# Fitting a minibinder to a PaaI family thioesterase

A phenylalanine on a strand is the landmark of this site on a PaaI family thioesterase from Gammaproteobacteria. It belongs to a hydrophobic patch, and the site extends to an acidic loop and a lysine-bearing loop. The design began as a 79-residue minibinder. Every structure and binding effect described here was computed, and none was measured.

Target sequence: MKDLKEKMKKFLGSKPEFLSILGFEDFSFDEEKNTYSCVFNPTTALTHSNGTIVQGGFVAGMLDSAMSQFILNIHEFKVNPLTLDLDVKYLMSCRPGKLEVHAKILKMGKSIAFTSAEMYQEGNLIARASSTSKLITFR

Starting binder: SSAEDEGFNVRERYFARQFRAVAREEGREGVASAASLLRLVREQNGAEWAEDVEAQFKKMGDLKEVSLQQFLEANSKVV

Backbone model:
Amino acid sequence: MKDLKEKMKKFLGSKPEFLSILGFEDFSFDEEKNTYSCVFNPTTALTHSNGTIVQGGFVAGMLDSAMSQFILNIHEFKVNPLTLDLDVKYLMSCRPGKLEVHAKILKMGKSIAFTSAEMYQEGNLIARASSTSKLITFR
Amino acid sequence: SSAEDEGFNVRERYFARQFRAVAREEGREGVASAASLLRLVREQNGAEWAEDVEAQFKKMGDLKEVSLQQFLEANSKVV
């Protein structure tokens, strides 16, 4: 029951379609680093017309979803983390293919959470984000 | 604590990290002072969350010394 990967397998079978569109494949949690990590594999469908660069809005979406997933998991999916702001620094072009997003909770109360995330592709830091989310109990 | 960590979900691991940080600062293993735990929870999760955890410690017998399992149980009751 407490095996997080078994619970997420059940969750992934009914995950929102937008995560599939973003290429979400897997997650893990590193207790020592207090980091929630997501693996995405965006396809060429998410690229500009030249087929080589993933559009920045999808990069923002991957970063945002990883931070939101961390909050969701801590609250056992009983809270809806509504993003109030998302600040993204785009450091390198994101290409189609496997990448990782590493999310952290900077501070989390009952109603507001502050998070950060970094995106790596082929060992390079390609983007980072910070976000403020309002935490609303599911009705 | 390895047997206790088997099957921990992300929530439990998040709070276990808080517990272990406090215990380590106190030079202890498997137990931490309630006061120090509440101080860290207040810093990281805010006053309202800390007050809920404190209320749970009181329900559990007015705990002054808290085990990992007691800390996880207290946090499981925070809504």
């Amino acid at each position: 029951m407490k095996d997080l990967k078994e619970k997420m397998k059940k969750f992934l079978g009914s995950k929102p379609e937008f995560l599939s569109i973003l290429g979400f494949e897997d997650f893990s949690f590193d207790e020592e680093k207090n980091t929630y990590s997501c693996v995405f594999n965006p396809t060429t469908a998410l690229t500009h017309s030249n087929g080589t660069i993933v559009q920045g809005g999808f990069v923002a979406g991957m970063l945002d979803s990883a931070m939101s997933q961390f909050i969701l998991n801590i609250h056992e999916f009983k809270v809806n983390p509504l993003t109030l702001d998302l600040d993204v620094k785009y450091l390198m072009s994101c290409r189609p293919g496997k990448l990782e997003v590493h999310a952290k909770i900077l501070k989390m109360g009952k109603s507001i959470a502050f998070t950060s995330a970094e995106m790596y592709q082929e060992g390079n830091l390609i983007a980072r984000a910070s976000s403020t989310s309002k935490l609303i109990t599911f009705r | 604590s390895s047997a206790e960590d088997e099957g921990f979900n992300v929530r439990e691991r998040y709070f276990a990290r808080q517990f272990r940080a406090v215990a380590r600062e106190e030079g202890r293993e498997g137990v931490a002072s309630a006061a120090s735990l509440l101080r860290l929870v207040r810093e990281q999760n805010g006053a309202e969350w800390a007050e809920d955890v404190e209320a749970q410690f009181k329900k559990m017998g007015d705990l002054k010394e808290v085990s990992l399992q007691q800390f996880l149980e207290a946090n499981s009751k925070v809504v």

In the starting model, the binder's first helix lay against target Phe29, Phe70 and Ile74, while its second and third helices met target Met108 through Lys110. All substitutions were in the binder, and each mutant was compared with the parent, meaning the best design up to that point.

## The first helix and the loop before it

The first mutant was Val10Ile + Gln44Met + Val79Gln. Val10, in the first helix, had rested on target Leu4, Phe29, Phe70 and Asn73. Gln44, in the second, shared a backbone hydrogen bond with target Met108, and the terminal Val79 grazed target Lys110.

This was a better predicted binder and became the parent. Ile10 traded target Leu4 for Tyr36 in this model, Met44 kept the backbone bond, and Gln79 remained peripheral. The extra carbon of isoleucine may have filled the aromatic patch more fully, though its contribution was not isolated.

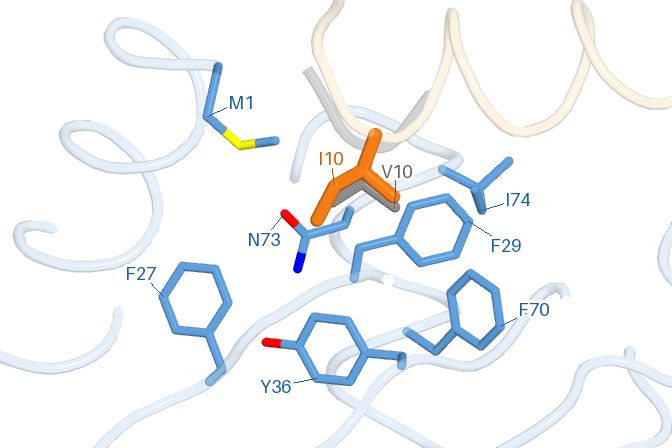
Val10Ile, with the old side chain in gray, the new one in orange, and target residues including Phe29, Tyr36 and Phe70 in blue. Throughout, dashed lines are the polar contacts of just the one model drawn; the text follows the consensus of the predictions, so the two can differ.

Arg11Tyr replaced a first-helix arginine that hydrogen-bonded to the backbone of target Ile74 and lay against Ile74 and Glu76. The result was a poorer predicted binder. Tyr11 retained only the Glu76 contact, and binder Met44 lost its backbone bond. New packing by binder Tyr14, Phe15 and Trp49 apparently could not make up for the missing hydrogen bonds.

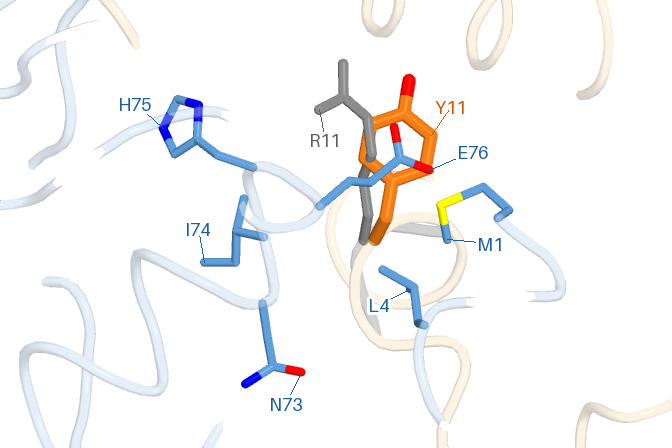
Arg11Tyr beside target Asn73, Ile74, His75 and Glu76.

Asn9Ser + Glu43Gln changed a loop residue resting on target Leu4 and a second-helix residue brushing target Lys107. The pair gave a better predicted binder, and both were carried forward. Ser9 had no stable target contact and Gln43 still only brushed Lys107, so the contacts did not explain the gain.

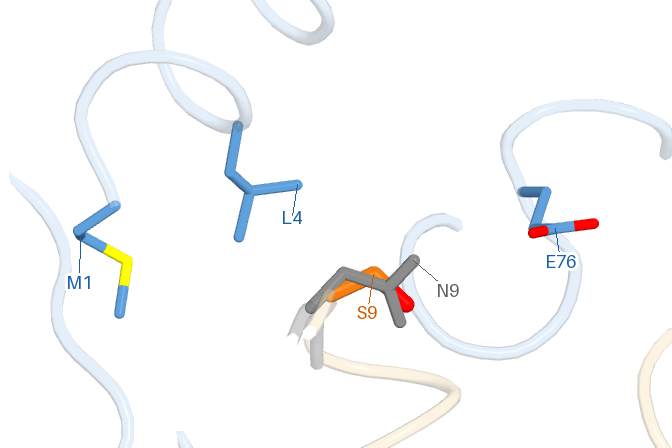
Asn9Ser near target Met1, Leu4 and Glu76.

Farther along the first helix came Arg17His. The arginine had hydrogen-bonded to the backbones of target Glu31 and Glu32 and leaned on Glu31 and Asn34. This mutant was a better predicted binder and took over as parent. His17 kept the Glu31 bond and the Asn34 contact, while binder Tyr14 reached target Ile105. A more compact side chain may have let the helix settle more favorably.

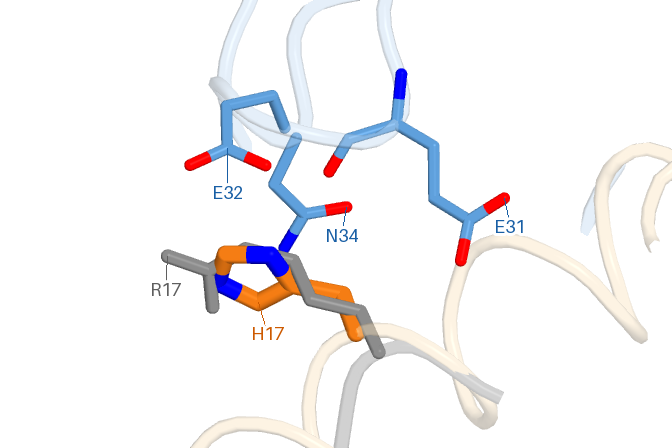
Arg17His with target Glu31, Glu32 and Asn34.

## The rim and the target's Met108 to Lys110 segment

In Glu48Asp + Val78Leu, the original third-helix glutamate lay against target Lys110, which the tail valine only skimmed. The mutant proved a poorer predicted binder. Asp48 still met Lys110, but Leu78 had no lasting contact, and binder Trp49 lost target Gly109 even as binder Tyr14 gained target Met108. Either substitution might have shifted the fit around this loop.

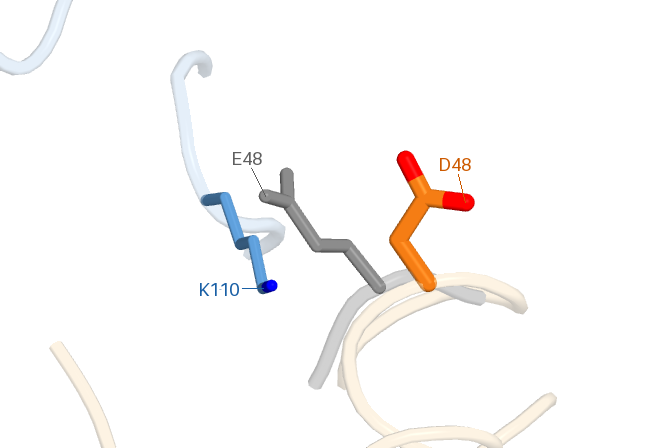
Glu48Asp next to target Lys110.

Ser9Thr + Ser67Thr added a methyl group to a loop serine and a strand serine, neither in regular contact with the target. Predicted binding was about the same, and the parent was retained. Thr9 brushed target Leu4 and Lys7, while Thr67 stayed clear. Binder Tyr14 picked up target Phe70, and binder His17 bonded to the backbone of target Glu32, without evident benefit.

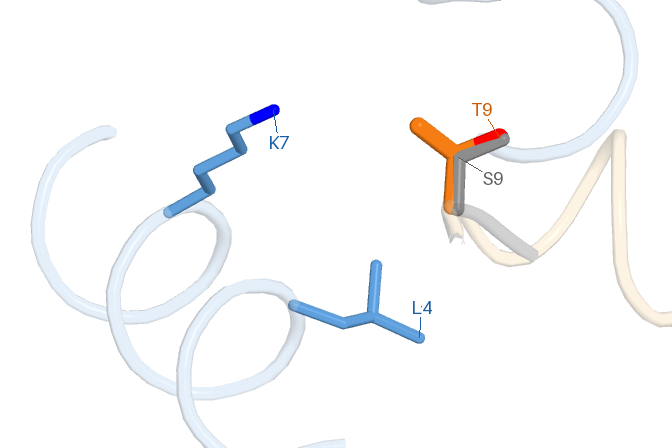
Ser9Thr near target Leu4 and Lys7.

Met44Val + Asn45Asp altered adjacent second-helix residues, both hydrogen-bonded to the backbone of target Met108. It was a far poorer predicted binder. Val44 preserved its backbone bond, but Asp45 lost its hydrogen bond, and binder Trp49 came away from target Gly109. Asparagine's amide can donate a hydrogen bond whereas a charged aspartate side chain cannot, which plausibly contributed. Valine's low helix propensity may have added to the cost.

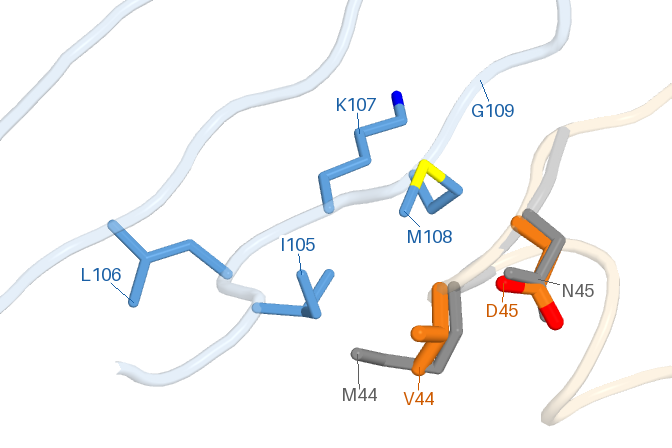
Met44Val + Asn45Asp along target Ile105 through Gly109.

Before Gln43Trp + Gln79Asn, Gln43 made glancing contact with target Lys107 and Gln79 had a backbone hydrogen bond to target Lys110. A poorer predicted binder resulted. Trp43 settled against Lys107 and Asn79 kept the bond, leaving no clear explanation in the contacts.

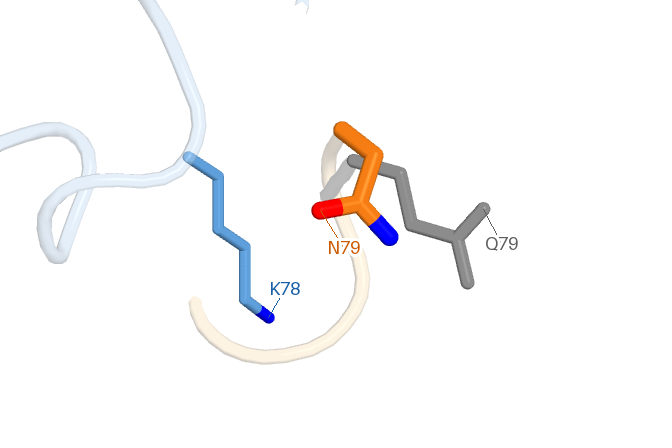
Gln79Asn with target Lys78.

## The aromatic patch and the acidic loop

Ile10Phe + Met44Gln + Gln79Val enlarged position 10 and restored two starting residues. In the parent, Ile10 touched target Leu4, Phe29, Tyr36, Phe70 and Asn73, while Met44 and Gln79 made their backbone bonds. The combination was a poorer predicted binder.

Phe10 reached target Met8 and Ile74 but left Leu4. Gln44 kept its bond and Val79 did not. Binder Tyr14 and Trp49 both gained target Met108, giving up Ile105 and Lys110 respectively. The ring may have been bulky enough to displace the binder, although the reversions could also have been responsible.

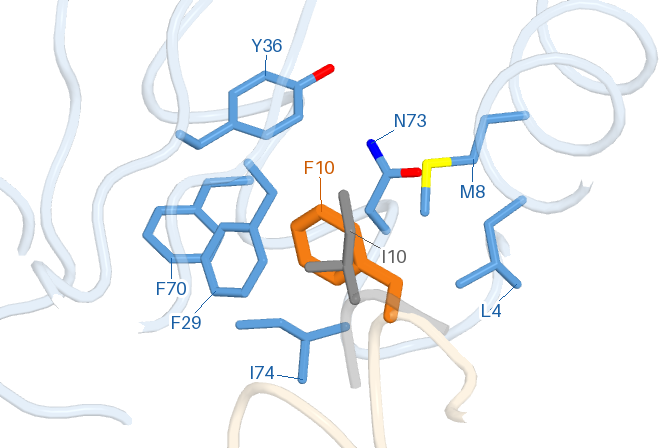
Ile10Phe among target Leu4, Met8, Phe29, Tyr36 and Phe70.

Ile10Val + Met44Val shortened both the isoleucine in that patch and the methionine bonded to target Met108. This too was a poorer predicted binder. Val10 lost target Leu4 and Tyr36, while Val44 held its backbone bond. Looser packing would fit the first mutant's result, but valine at position 44 remained another possible cause.

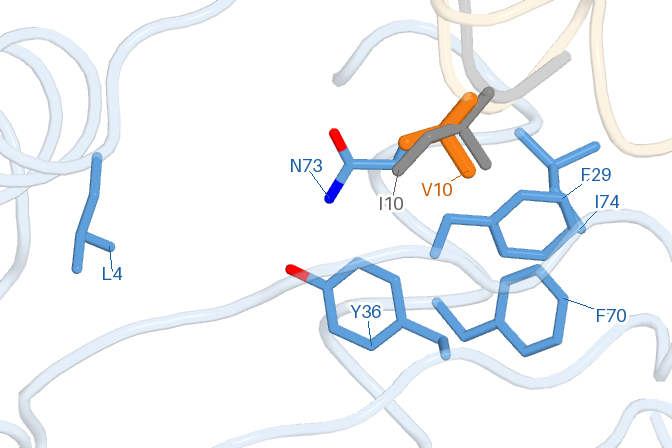
Ile10Val facing target Leu4, Phe29, Tyr36 and Phe70.

Gly7Ala + His17Lys replaced a loop glycine that skimmed target Asp3 and the histidine that engaged target Glu31 and Asn34. The mutant came out a poorer predicted binder. Ala7 made no persistent contact, and Lys17 kept Asn34 but lost the Glu31 backbone bond, though binder Arg20 gained packing on Glu31. Since arginine had also trailed histidine, fit may have mattered more than positive charge at position 17. Losing glycine's flexibility could have hurt as well.

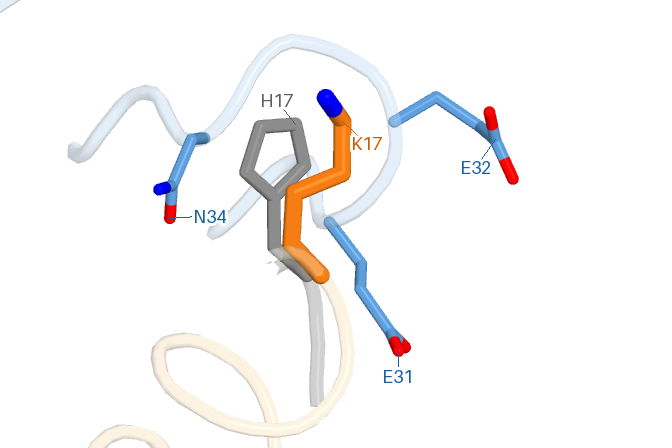
His17Lys beside target Glu31, Glu32 and Asn34.

Ile10Val + Arg11Thr + Arg13Trp changed the isoleucine in the patch, the arginine on target Ile74 and Glu76, and a second arginine lying across target Phe29 and Glu31. Together they made a much poorer predicted binder.

Val10 lost target Tyr36. Thr11 bonded to the backbones of target Asn73 and Ile74 but no longer reached Glu76, Trp13 kept the old partners, and binder Tyr14 lost target Asn34. Removing two positive charges near glutamates probably weakened electrostatic attraction, on top of the lost packing.

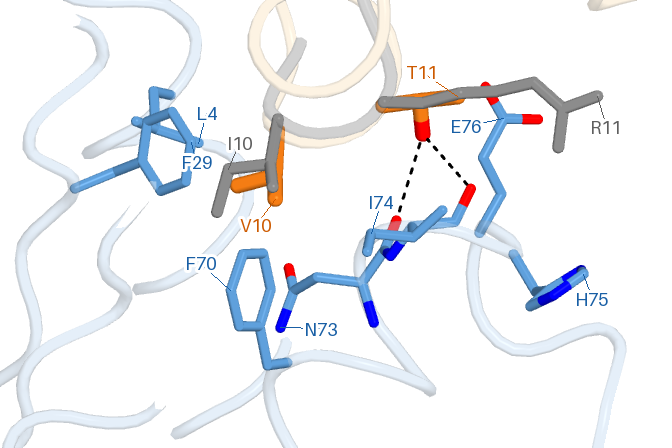
Ile10Val + Arg11Thr with target Phe29, Phe70, Asn73, Ile74 and Glu76.

Next was Asp5Leu + Tyr14Leu + Arg20Ser. Loop residue Asp5 had sat near the like charge of target Glu31. On the first helix, Tyr14 contacted target Asn34, Ile74 and Ile105, and Arg20 formed a salt bridge with Glu31. This was a far poorer predicted binder.

Leu5 rested against Glu31, Leu14 exchanged Ile105 for target Phe29, and Ser20 fell out of contact. Binder His17 and Trp49 also lost target Asn34 and Lys110, respectively. Losing the salt bridge and the aromatic ring likely outweighed any relief from charge repulsion.

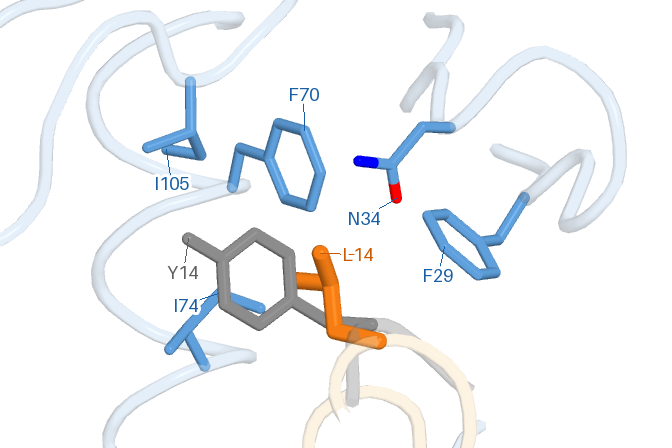
Tyr14Leu among target Phe29, Asn34, Ile74 and Ile105.

## The binder's third and first helices

Lys58Arg exchanged a third-helix residue that had no consistent target contact. The mutant was neither a better nor a poorer predicted binder to any clear degree, so the parent stayed. Arg58 also made no stable contact, which probably explained why this charge-preserving swap mattered so little.

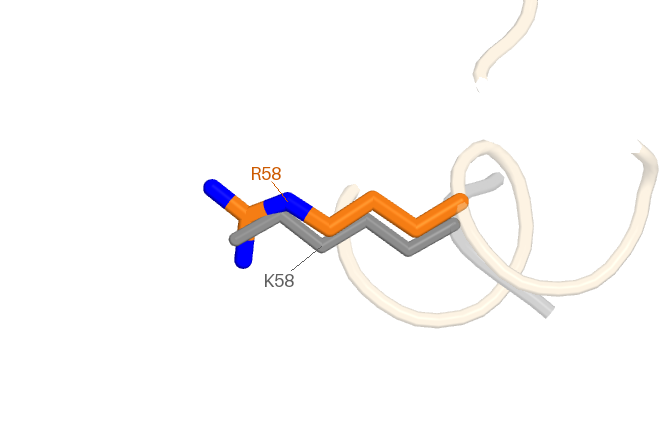
Lys58Arg, with no target residue near enough to be shown.

Arg11Asp + Arg13Ile again replaced the arginines that met target Ile74 and Glu76, and Phe29 and Glu31. The outcome was a far poorer predicted binder. It could not be placed reliably on the target, so its contacts were unknown. Removing both positive charges and adding a negative one would be expected to suit this acidic surface badly.

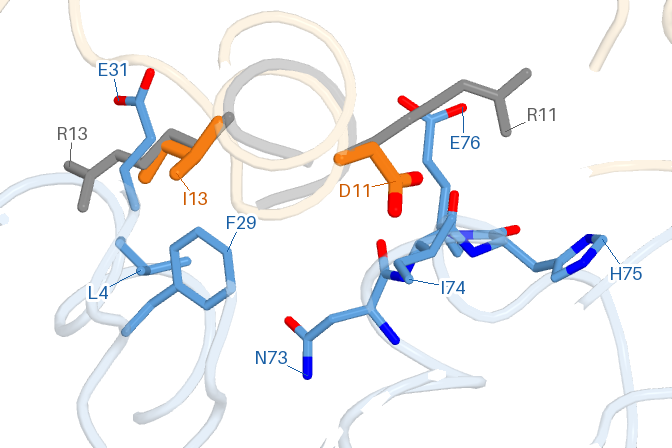
Arg11Asp + Arg13Ile laid onto the parent's pose, with target Phe29, Glu31, Ile74 and Glu76.

Tyr14Phe + His17Leu + Trp49Phe changed the tyrosine on target Asn34, Ile74 and Ile105, the histidine bonded to target Glu31, and the third-helix tryptophan against target His75, Gly109 and Lys110. It was a much poorer predicted binder, and its modelled position was too uncertain to assign contacts. Each substitution removed a hydrogen-bonding group, and the last also shrank a broad ring, so hydrophobicity alone was perhaps insufficient.

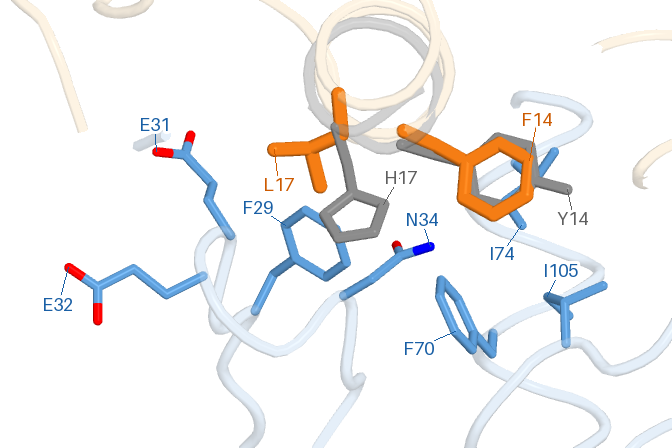
Tyr14Phe + His17Leu with target Glu31, Asn34, Ile74 and Ile105.

## The whole interface

The best design was the parent established by Arg17His, carrying Asn9Ser + Val10Ile + Arg17His + Glu43Gln + Gln44Met + Val79Gln. It was a far better predicted binder than the starting design, with a confidently modelled interface.

Final binder: SSAEDEGFSIRERYFAHQFRAVAREEGREGVASAASLLRLVRQMNGAEWAEDVEAQFKKMGDLKEVSLQQFLEANSKVQ

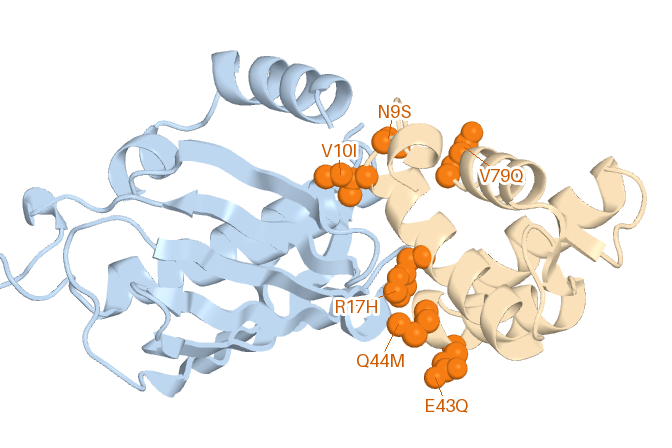
The final complex, with the target in pale blue, the binder in pale orange, and side chains that differ from the start as orange spheres.

The predictions favored a first helix with a medium-sized, branched hydrophobic residue, Ile10, against target Phe29, Tyr36 and Phe70. Around it, they favored an aromatic Tyr14, a compact hydrogen-bonding His17, and arginines at binder positions 11, 13 and 20 facing target Glu76 and Glu31. At the other end of the site, the favored arrangement had the backbone of binder Met44 and the amide-bearing Asn45 bonded to target Met108, the broad ring of binder Trp49 against target Gly109, and the acidic binder residues Glu48 and Asp52 beside target Lys110.

Many of these preferences came from combined substitutions and so remained tentative. On that evidence, the things to avoid were removing the arginines at 11, 13 and 20, shrinking or enlarging Ile10, putting an acid at 11 or 45, and trading hydrogen-bonding rings for purely hydrophobic side chains.